# Substitutions in a minibinder against a BPL/LPL catalytic domain-containing protein

The target is a BPL/LPL catalytic domain-containing protein from Bdelloidea, possibly just one domain of it.

Target sequence: MIFAQFCNLPSDGAIVVAREQSQGQGRGNNQWTSPLGCALFNIDFDIDLKSLLGQRLSLLQLLASVAVLQAIERTPEYKILNTQIKWPNDIFIGNDFTKLGGILATSSINGNCASISLGIGVNIFNSQPSICLNDVIDQHKSTSNLAHFTIEEFIGRTVSYFQKWVSQLSQSNISQATIAINNFYQFYESHWMHQNKEVFVDKWQEKVIIVGIDEYGFLKVRKLSDNKIVTLHTDAHSFDVRESIIREKAM

Starting minibinder, 67 residues: MRMTITIELKRALDEEPYGRLTLTVEDLPDTLDAKEEVMERAFRIAGRSDADVIVVNPKEEPDRRRR

This is the structural model for those sequences.
Amino acid sequence: MIFAQFCNLPSDGAIVVAREQSQGQGRGNNQWTSPLGCALFNIDFDIDLKSLLGQRLSLLQLLASVAVLQAIERTPEYKILNTQIKWPNDIFIGNDFTKLGGILATSSINGNCASISLGIGVNIFNSQPSICLNDVIDQHKSTSNLAHFTIEEFIGRTVSYFQKWVSQLSQSNISQATIAINNFYQFYESHWMHQNKEVFVDKWQEKVIIVGIDEYGFLKVRKLSDNKIVTLHTDAHSFDVRESIIREKAM
Amino acid sequence: MRMTITIELKRALDEEPYGRLTLTVEDLPDTLDAKEEVMERAFRIAGRSDADVIVVNPKEEPDRRRR
């Protein structure tokens, strides 16, 4: 009852897009620019803190990363692109650790409501020398019939998948919300780059095996020294892909 | 279902919009594919503008004219 009243998702979400303009001048305003060919946008929405998702706000960036992957994987044929998540929220593509984009969520809490601003940036057809989604699609033209993305299509698909996840995880039907969140955990771990990887934890000066995420999206690792499972928090740790090291973030 | 999209066209995030468009789709199938198409269309329409900032607000409602 009260839960449904505070969860006006997805109809209350605002999607804010900043666009690059040619050599125009602002009219006494701040100018907004983004690289040509990059989808750079925000989704602003509220979550009822009593909902399943509202109790696990740390999942928002992970949830958005799944929505991005779903937007790219139009059909099963798109799996050839090998789009992957770097925990918690970076989007990679291909086999050469090419970063395609990233996600940043911020929140403020007032009473039983969290106001979320979720920023997403993904390279679609950038003119710079970095690799983008459509470049990777072009690399597979001889063996597949994959179509390019427009920025508008990518944003529309991403927002639609994301809002569906939020709606399912925030619904008052707890049984259905529980089914949905378990499906989310499975999607996330089936598309991340870390399953069963051995990595070095700098703070502990020891190696661990990555075994999954917990219910809050924090990294679960098994220490090689004693086989104990320990969690690493998103806000306190970062993953260095090149060196396979987990480091504590500066305070 | 009914889906209403409000599009605000702005010169900066903290300014009032210089234009506003409303798209309403009646009798929309309640499927992800149908919603994706409506959202893509909204962004295509907004993209034809010269706005520096585009704000899109979707709202979904049950179809009130069906029993």
């Amino acid at each position: 009852m009260i839960f449904a009243q505070f969860c006006n998702l997805p109809s209350d979400g605002a999607i804010v897009v900043a666009r690059e303009q040619s050599q125009g001048q602002g009219r006494g305003n701040n100018q907004w620019t983004s690289p040509l060919g990059c989808a750079l946008f925000n989704i602003d929405f509220d979550i009822d803190l009593k909902s399943l998702l509202g109790q696990r706000l740390s999942l928002l960036q992970l949830l958005a990363s799944v929505a991005v992957l779903q937007a790219i994987e139009r059909t099963p044929e798109y799996k050839i692109l090998n789009t992957q998540i770097k925990w918690p929220n970076d989007i990679f593509i291909g086999n050469d650790f090419t970063k395609l984009g990233g996600i940043l969520a911020t929140s403020s809490i007032n009473g039983n409501c969290a106001s979320i601003s979720l920023g997403i940036g993904v390279n679609i057809f950038n003119s710079q020398p970095s690799i983008c989604l459509n470049d990777v699609i072009d690399q597979h033209k001889s063996t597949s019939n994959l179509a390019h993305f427009t920025i508008e299509e990518f944003i529309g698909r991403t927002v639609s998948y994301f809002q569906k996840w939020v709606s399912q995880l925030s619904q008052s039907n707890i049984s259905q919300a529980t089914i949905a969140i378990n499906n989310f955990y499975q999607f996330y771990e089936s598309h991340w780059m870390h399953q069963n990887k051995e990595v070095f934890v700098d703070k502990w000066q020891e190696k661990v095996i990555i075994v999954g995420i917990d219910e809050y999206g924090f990294l679960k690792v098994r220490k090689l020294s004693d086989n104990k499972i320990v969690t690493l928090h998103t806000d306190a740790h970062s993953f260095d892909v090149r060196e396979s090291i987990i480091r504590e973030k500066a305070m | 279902m009914r889906m209403t999209i409000t599009i605000e066209l702005k010169r900066a995030l903290d300014e009032e919009p210089y234009g506003r468009l409303t798209l309403t789709v009646e009798d929309l199938p309640d499927t992800l594919d149908a919603k994706e198409e409506v959202m893509e269309r909204a962004f295509r329409i907004a993209g034809r503008s010269d706005a520096d900032v585009i704000v899109v607000n979707p709202k979904e409602e049950p179809d009130r004219r069906r029993r």

All structures and binding effects here are computed rather than measured.

## The binder's helix and its surroundings

The first mutant, T24R, is predicted to bind about as well as the start. Position 24 lies on the binder's second strand, where neither threonine nor arginine makes lasting contact with the target. The starting sequence remains the working design.

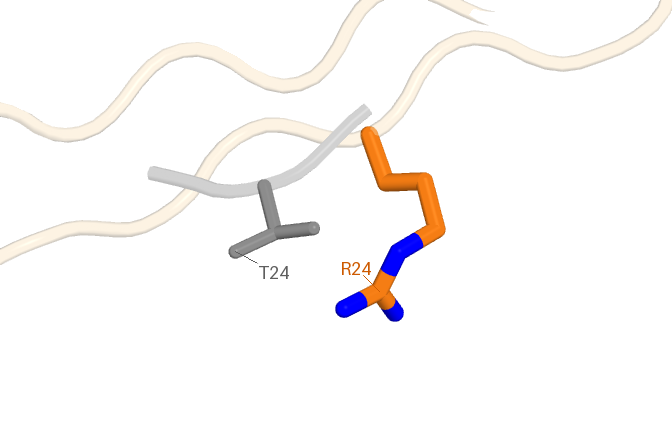
T24R, with the old side chain in gray and the new one in orange; target residues, blue in other close-ups, are too distant to appear. Throughout, dashed lines are the polar contacts of just the one model drawn; the text follows the consensus of the predictions, so the two can differ.

With R11Q + F43Y, the design is much less likely to bind, by the model. Binder R11, in a loop, lies against the like-charged target R27, while F43 on the binder's helix nestles among target I15, V17, E152, I155 and G156. The mutant cannot be placed reliably. A tyrosine hydroxyl may be hard to bury in that largely nonpolar patch, though R11Q could also be responsible. Neither is kept.

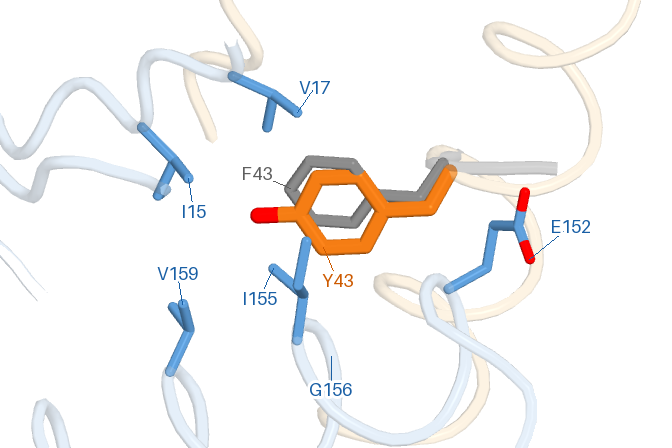
F43Y laid onto the earlier pose, among target I15, V17, E152, I155, G156 and V159.

K35F + G47D makes the modelled interaction much stronger. Both positions are on the binder's helix. K35 only grazes target S160, whereas F35 rests against target I15, G156, V159 and S160, where the glycine's lack of a side chain plausibly leaves room for a ring. D47 replaces a backbone hydrogen bond to target R19 with a salt bridge. The pose also shifts, so binder E36 replaces E40 beside the like-charged target E153. Either substitution could supply the gain, and both enter the working design.

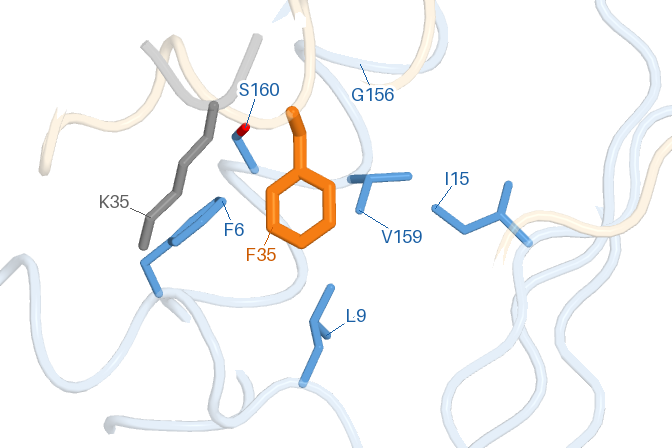
K35F, with the old binder laid onto the new pose, near target I15, G156, V159 and S160.

## The paired strand and the neighboring helix

N57Y + P58V is predicted to bind more tightly. The original residues, on the binder's third strand, only skim target D12, G13 and A14. Now Y57 lies against target L9, S11 and A14, and V58 forms backbone hydrogen bonds with target D12 and G13. Binder E60 gains one to target D12 too. Valine has the backbone NH that proline lacks, which probably helps extend the strand pairing, although the tyrosine may contribute as well. Both are carried forward.

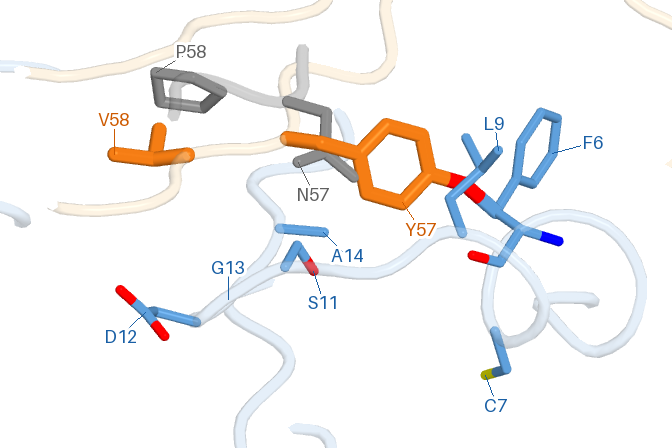
N57Y + P58V alongside target L9, S11, D12, G13 and A14.

The modelled interaction gets much weaker with E36I + V56I. On the binder's helix, I36 escapes the like charge of target E153 and still touches target R157, but loses target G156. The pose shifts, bringing binder E40 back beside target E153 and pulling binder F35 off target G156. Position 56 keeps its backbone bond to target I15. Losing an acid near an arginine may hurt, as may extra bulk on the strand, and the pair is dropped.

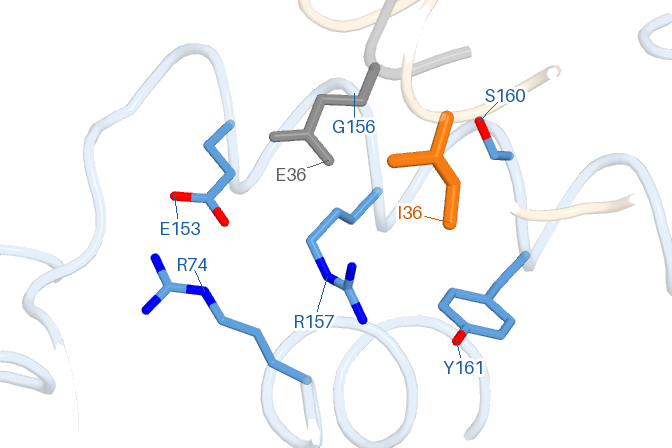
E36I near target E153, G156, R157 and S160.

V56I + V58P leaves the design far less likely to bind, by the model. The binder's two valines pair through their backbones with target I15, D12 and G13, and the mutant has no dependable placement. Proline presumably interrupts that pairing, but earlier designs held a pose with P58, so V56I may share the blame. Both valines stay.

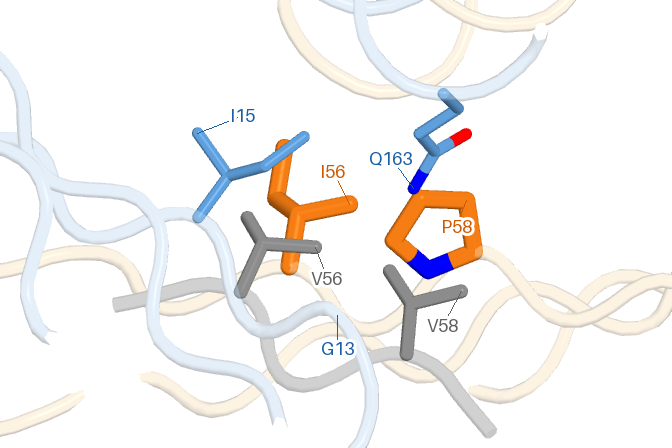
V56I + V58P beside target G13, I15 and Q163.

For A46T + D47G, the prediction is much weaker binding. On the binder's helix, T46 keeps alanine's backbone hydrogen bond to target R19 but loses its snug fit there, and G47 gives up the salt bridge to the same arginine. The binder shifts, and its F35 leaves target G156. A looser hold on R19 is a reasonable explanation, and the working design is unchanged.

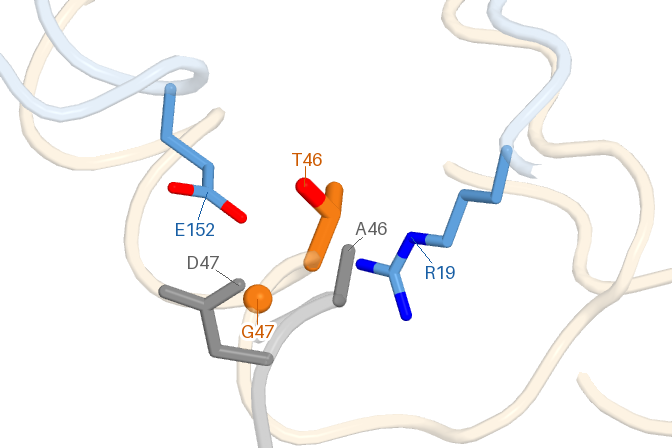
A46T + D47G, with the old binder laid onto the new pose, near target R19 and E152.

## Loops and outlying positions

L13R + E36I is predicted to bind much more weakly. Binder L13, in a loop, brushes target I2 and V16, while R13 finds no steady partner. I36 touches target R157 and S160, but in the shifted pose binder F35 loses target G156 and V159, and binder E40 again approaches target E153. Two similar results cast suspicion on E36I, though neither isolates it. This pair is set aside.

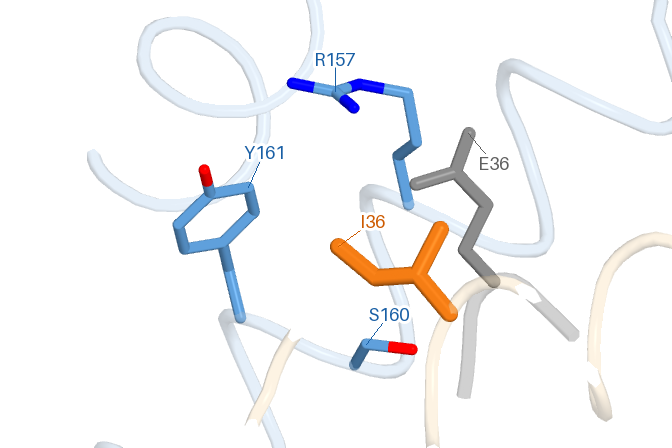
E36I, with the old binder laid onto the new pose, beside target R157, S160 and Y161.

With L32K alone, the modelled interaction gets stronger. L32, in the loop before the binder's helix, leans on target Y161 and K164 and makes a backbone hydrogen bond to target S160. K32 has no lasting contact at all. Target S160 instead bonds to binder D33, also giving up a backbone bond with binder F35. A solvent-friendly lysine may let the loop settle differently, though the contacts explain the gain only in part. K32 joins the working design.

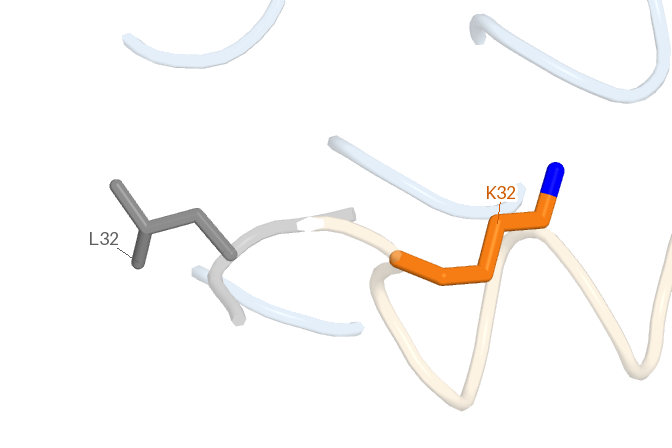
L32K, with the old binder laid onto the new pose and no target residue near enough to draw.

T24R + I45L is predicted to bind more tightly. Neither position, on the binder's second strand and helix respectively, holds a contact with the target before or after. Elsewhere, binder F35 and V56 gain contact with target I15. Since T24R alone made no difference earlier, I45L may be adjusting the binder's internal packing, but the surrounding sequence has changed since that test. Both are kept.

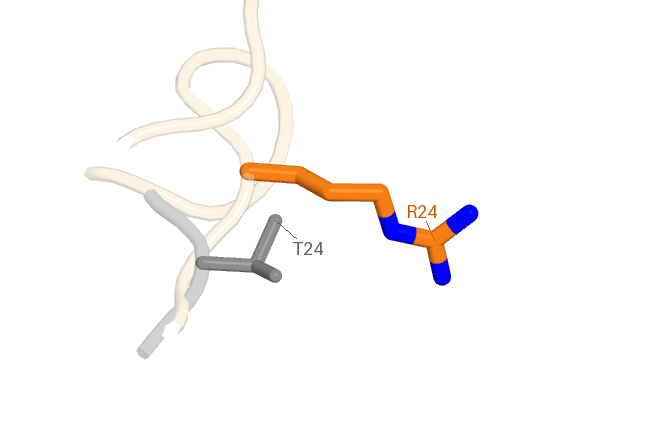
T24R, with no target residue within drawing distance.

## Both ends of the interface

D47G + V58P makes the modelled interaction much weaker. Binder position 47 trades its salt bridge with target R19 for a backbone hydrogen bond. P58 touches target C7 and I15 but no longer pairs with target D12 and G13. The pose moves, taking binder F35 away from target I15 and G156. New contacts from binder M1 and M3 to target F3 apparently cannot compensate, and neither reversion is adopted.

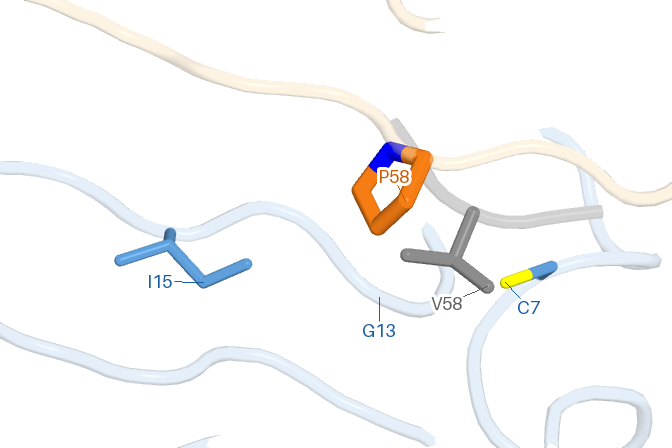
V58P next to target C7, G13 and I15.

Much weaker binding is also predicted for D47M + E60Y. Binder M47 has no charge to offer target R19 and only just reaches target V17 and I151. On the third strand, Y60 preserves the backbone hydrogen bond to target D12. Binder F35 again slips off target I15 and G156 as the pose shifts. The lost salt bridge seems the likelier cause, although E60Y is not cleared. The working design stands.

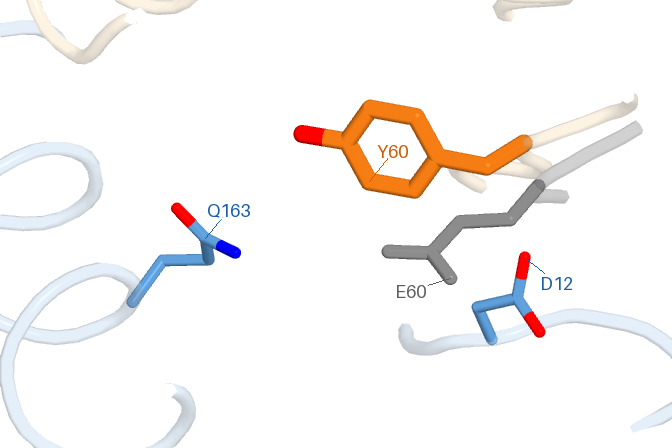
E60Y near target D12 and Q163.

## Along the third strand

By the model, L13D + I54S is far less likely to bind. Binder L13 has only a glancing contact with target V16, whereas I54 pairs its backbone with target V17 and rests against target R19. The mutant yields no trustworthy pose. Serine offers less nonpolar surface and favors strands less, and aspartate may be unwelcome near a valine, so either could matter. Both are discarded.

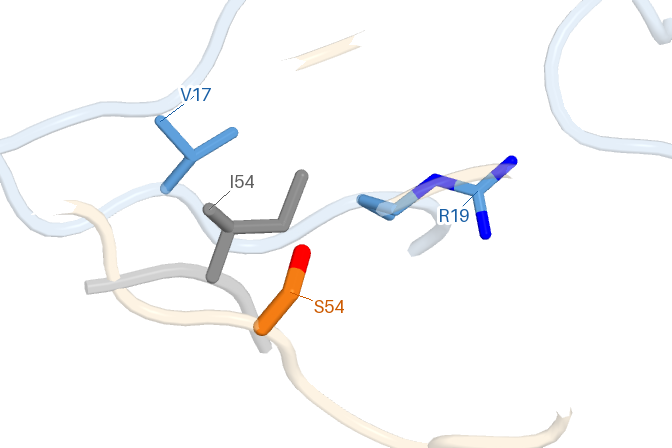
I54S laid onto the earlier pose, beside target V17 and R19.

D52R + I54T likewise makes binding much less likely in the model. Binder D52 and I54 pair through their backbones with target R19 and V17, and the mutant's position is too uncertain to read contacts from. R52 might repel target R19, while threonine keeps isoleucine's branching but is smaller and more polar. Neither is carried forward.

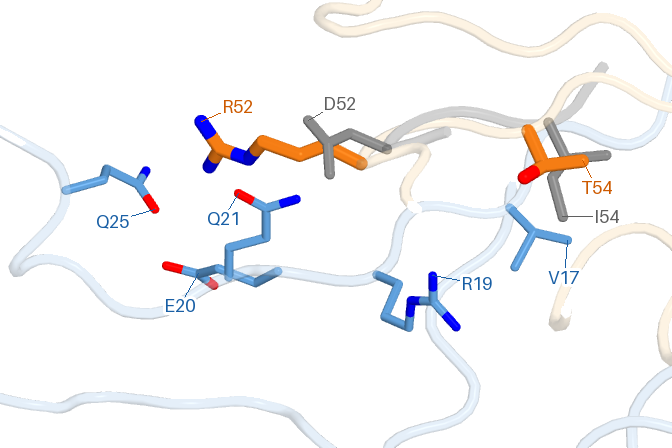
D52R + I54T near target V17, R19, E20, Q21 and Q25.

I54L is predicted to bind more weakly. Binder L54 retains the backbone bond to target V17 and the contact with target R19, and even adds packing against V17, so the contacts do not explain the loss. Isoleucine's branching next to the backbone may suit the strand better. I54 stays.

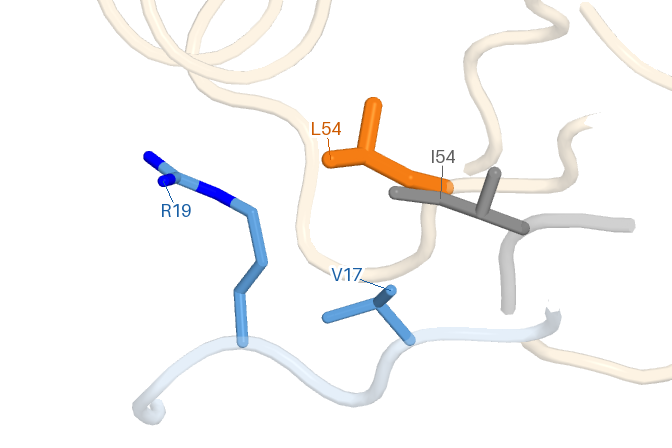
I54L against target V17 and R19.

With D50S + V56A, the model finds binding far less likely. Binder D50 sits in a loop without a regular target partner, while V56 both pairs with target I15 and presses against it. No reliable pose emerges for the mutant. Alanine would shrink that contact and favor the strand less, though D50 could matter to the binder's own fold. The pair is not kept.

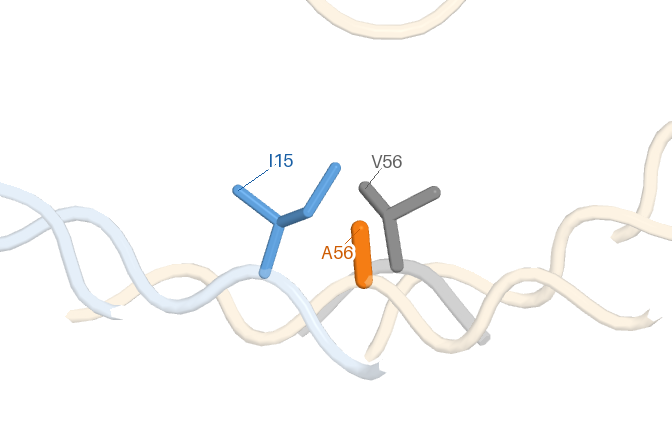
V56A beside target I15.

## The whole interface

The best design carries T24R + L32K + K35F + I45L + G47D + N57Y + P58V. It is predicted to bind much more tightly than the start, and its interface is modelled with confidence.

Final sequence: MRMTITIELKRALDEEPYGRLTLRVEDLPDTKDAFEEVMERAFRLADRSDADVIVVYVKEEPDRRRR

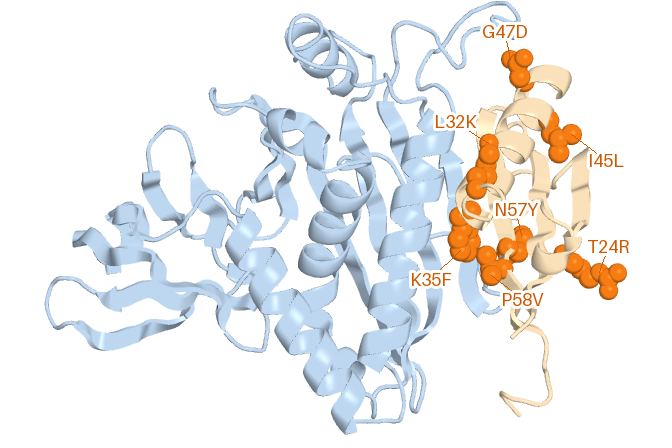
The final complex, with the target in pale blue, the binder in pale orange and side chains that differ from the start as orange spheres.

The predictions favor a binder strand whose backbone, at positions 52, 54, 56 and 58, pairs with target R19, V17, I15, G13 and D12. Nonpolar, beta-branched residues suit most of it: isoleucine at 54 and valine at 56 and 58, with aspartate at 52 and an aromatic Y57 over target S11 and A14.

On the binder's helix, they favor large nonpolar side chains, F35, M39 and F43, covering the target helix around I155 and G156 and the adjacent target I15 and V17. Acids at binder positions 36 and 47 form salt bridges with target R157 and R19. In the preceding loop, lysine does better than leucine at 32, with D33 bonding to target S160.

The predictions disfavor removing either of those helix acids, proline at 58, replacing I54, resizing V56, arginine at 52 and tyrosine at 43. Apart from I54L, these warnings come from double mutants, so each is less certain for the individual substitution than for its pair.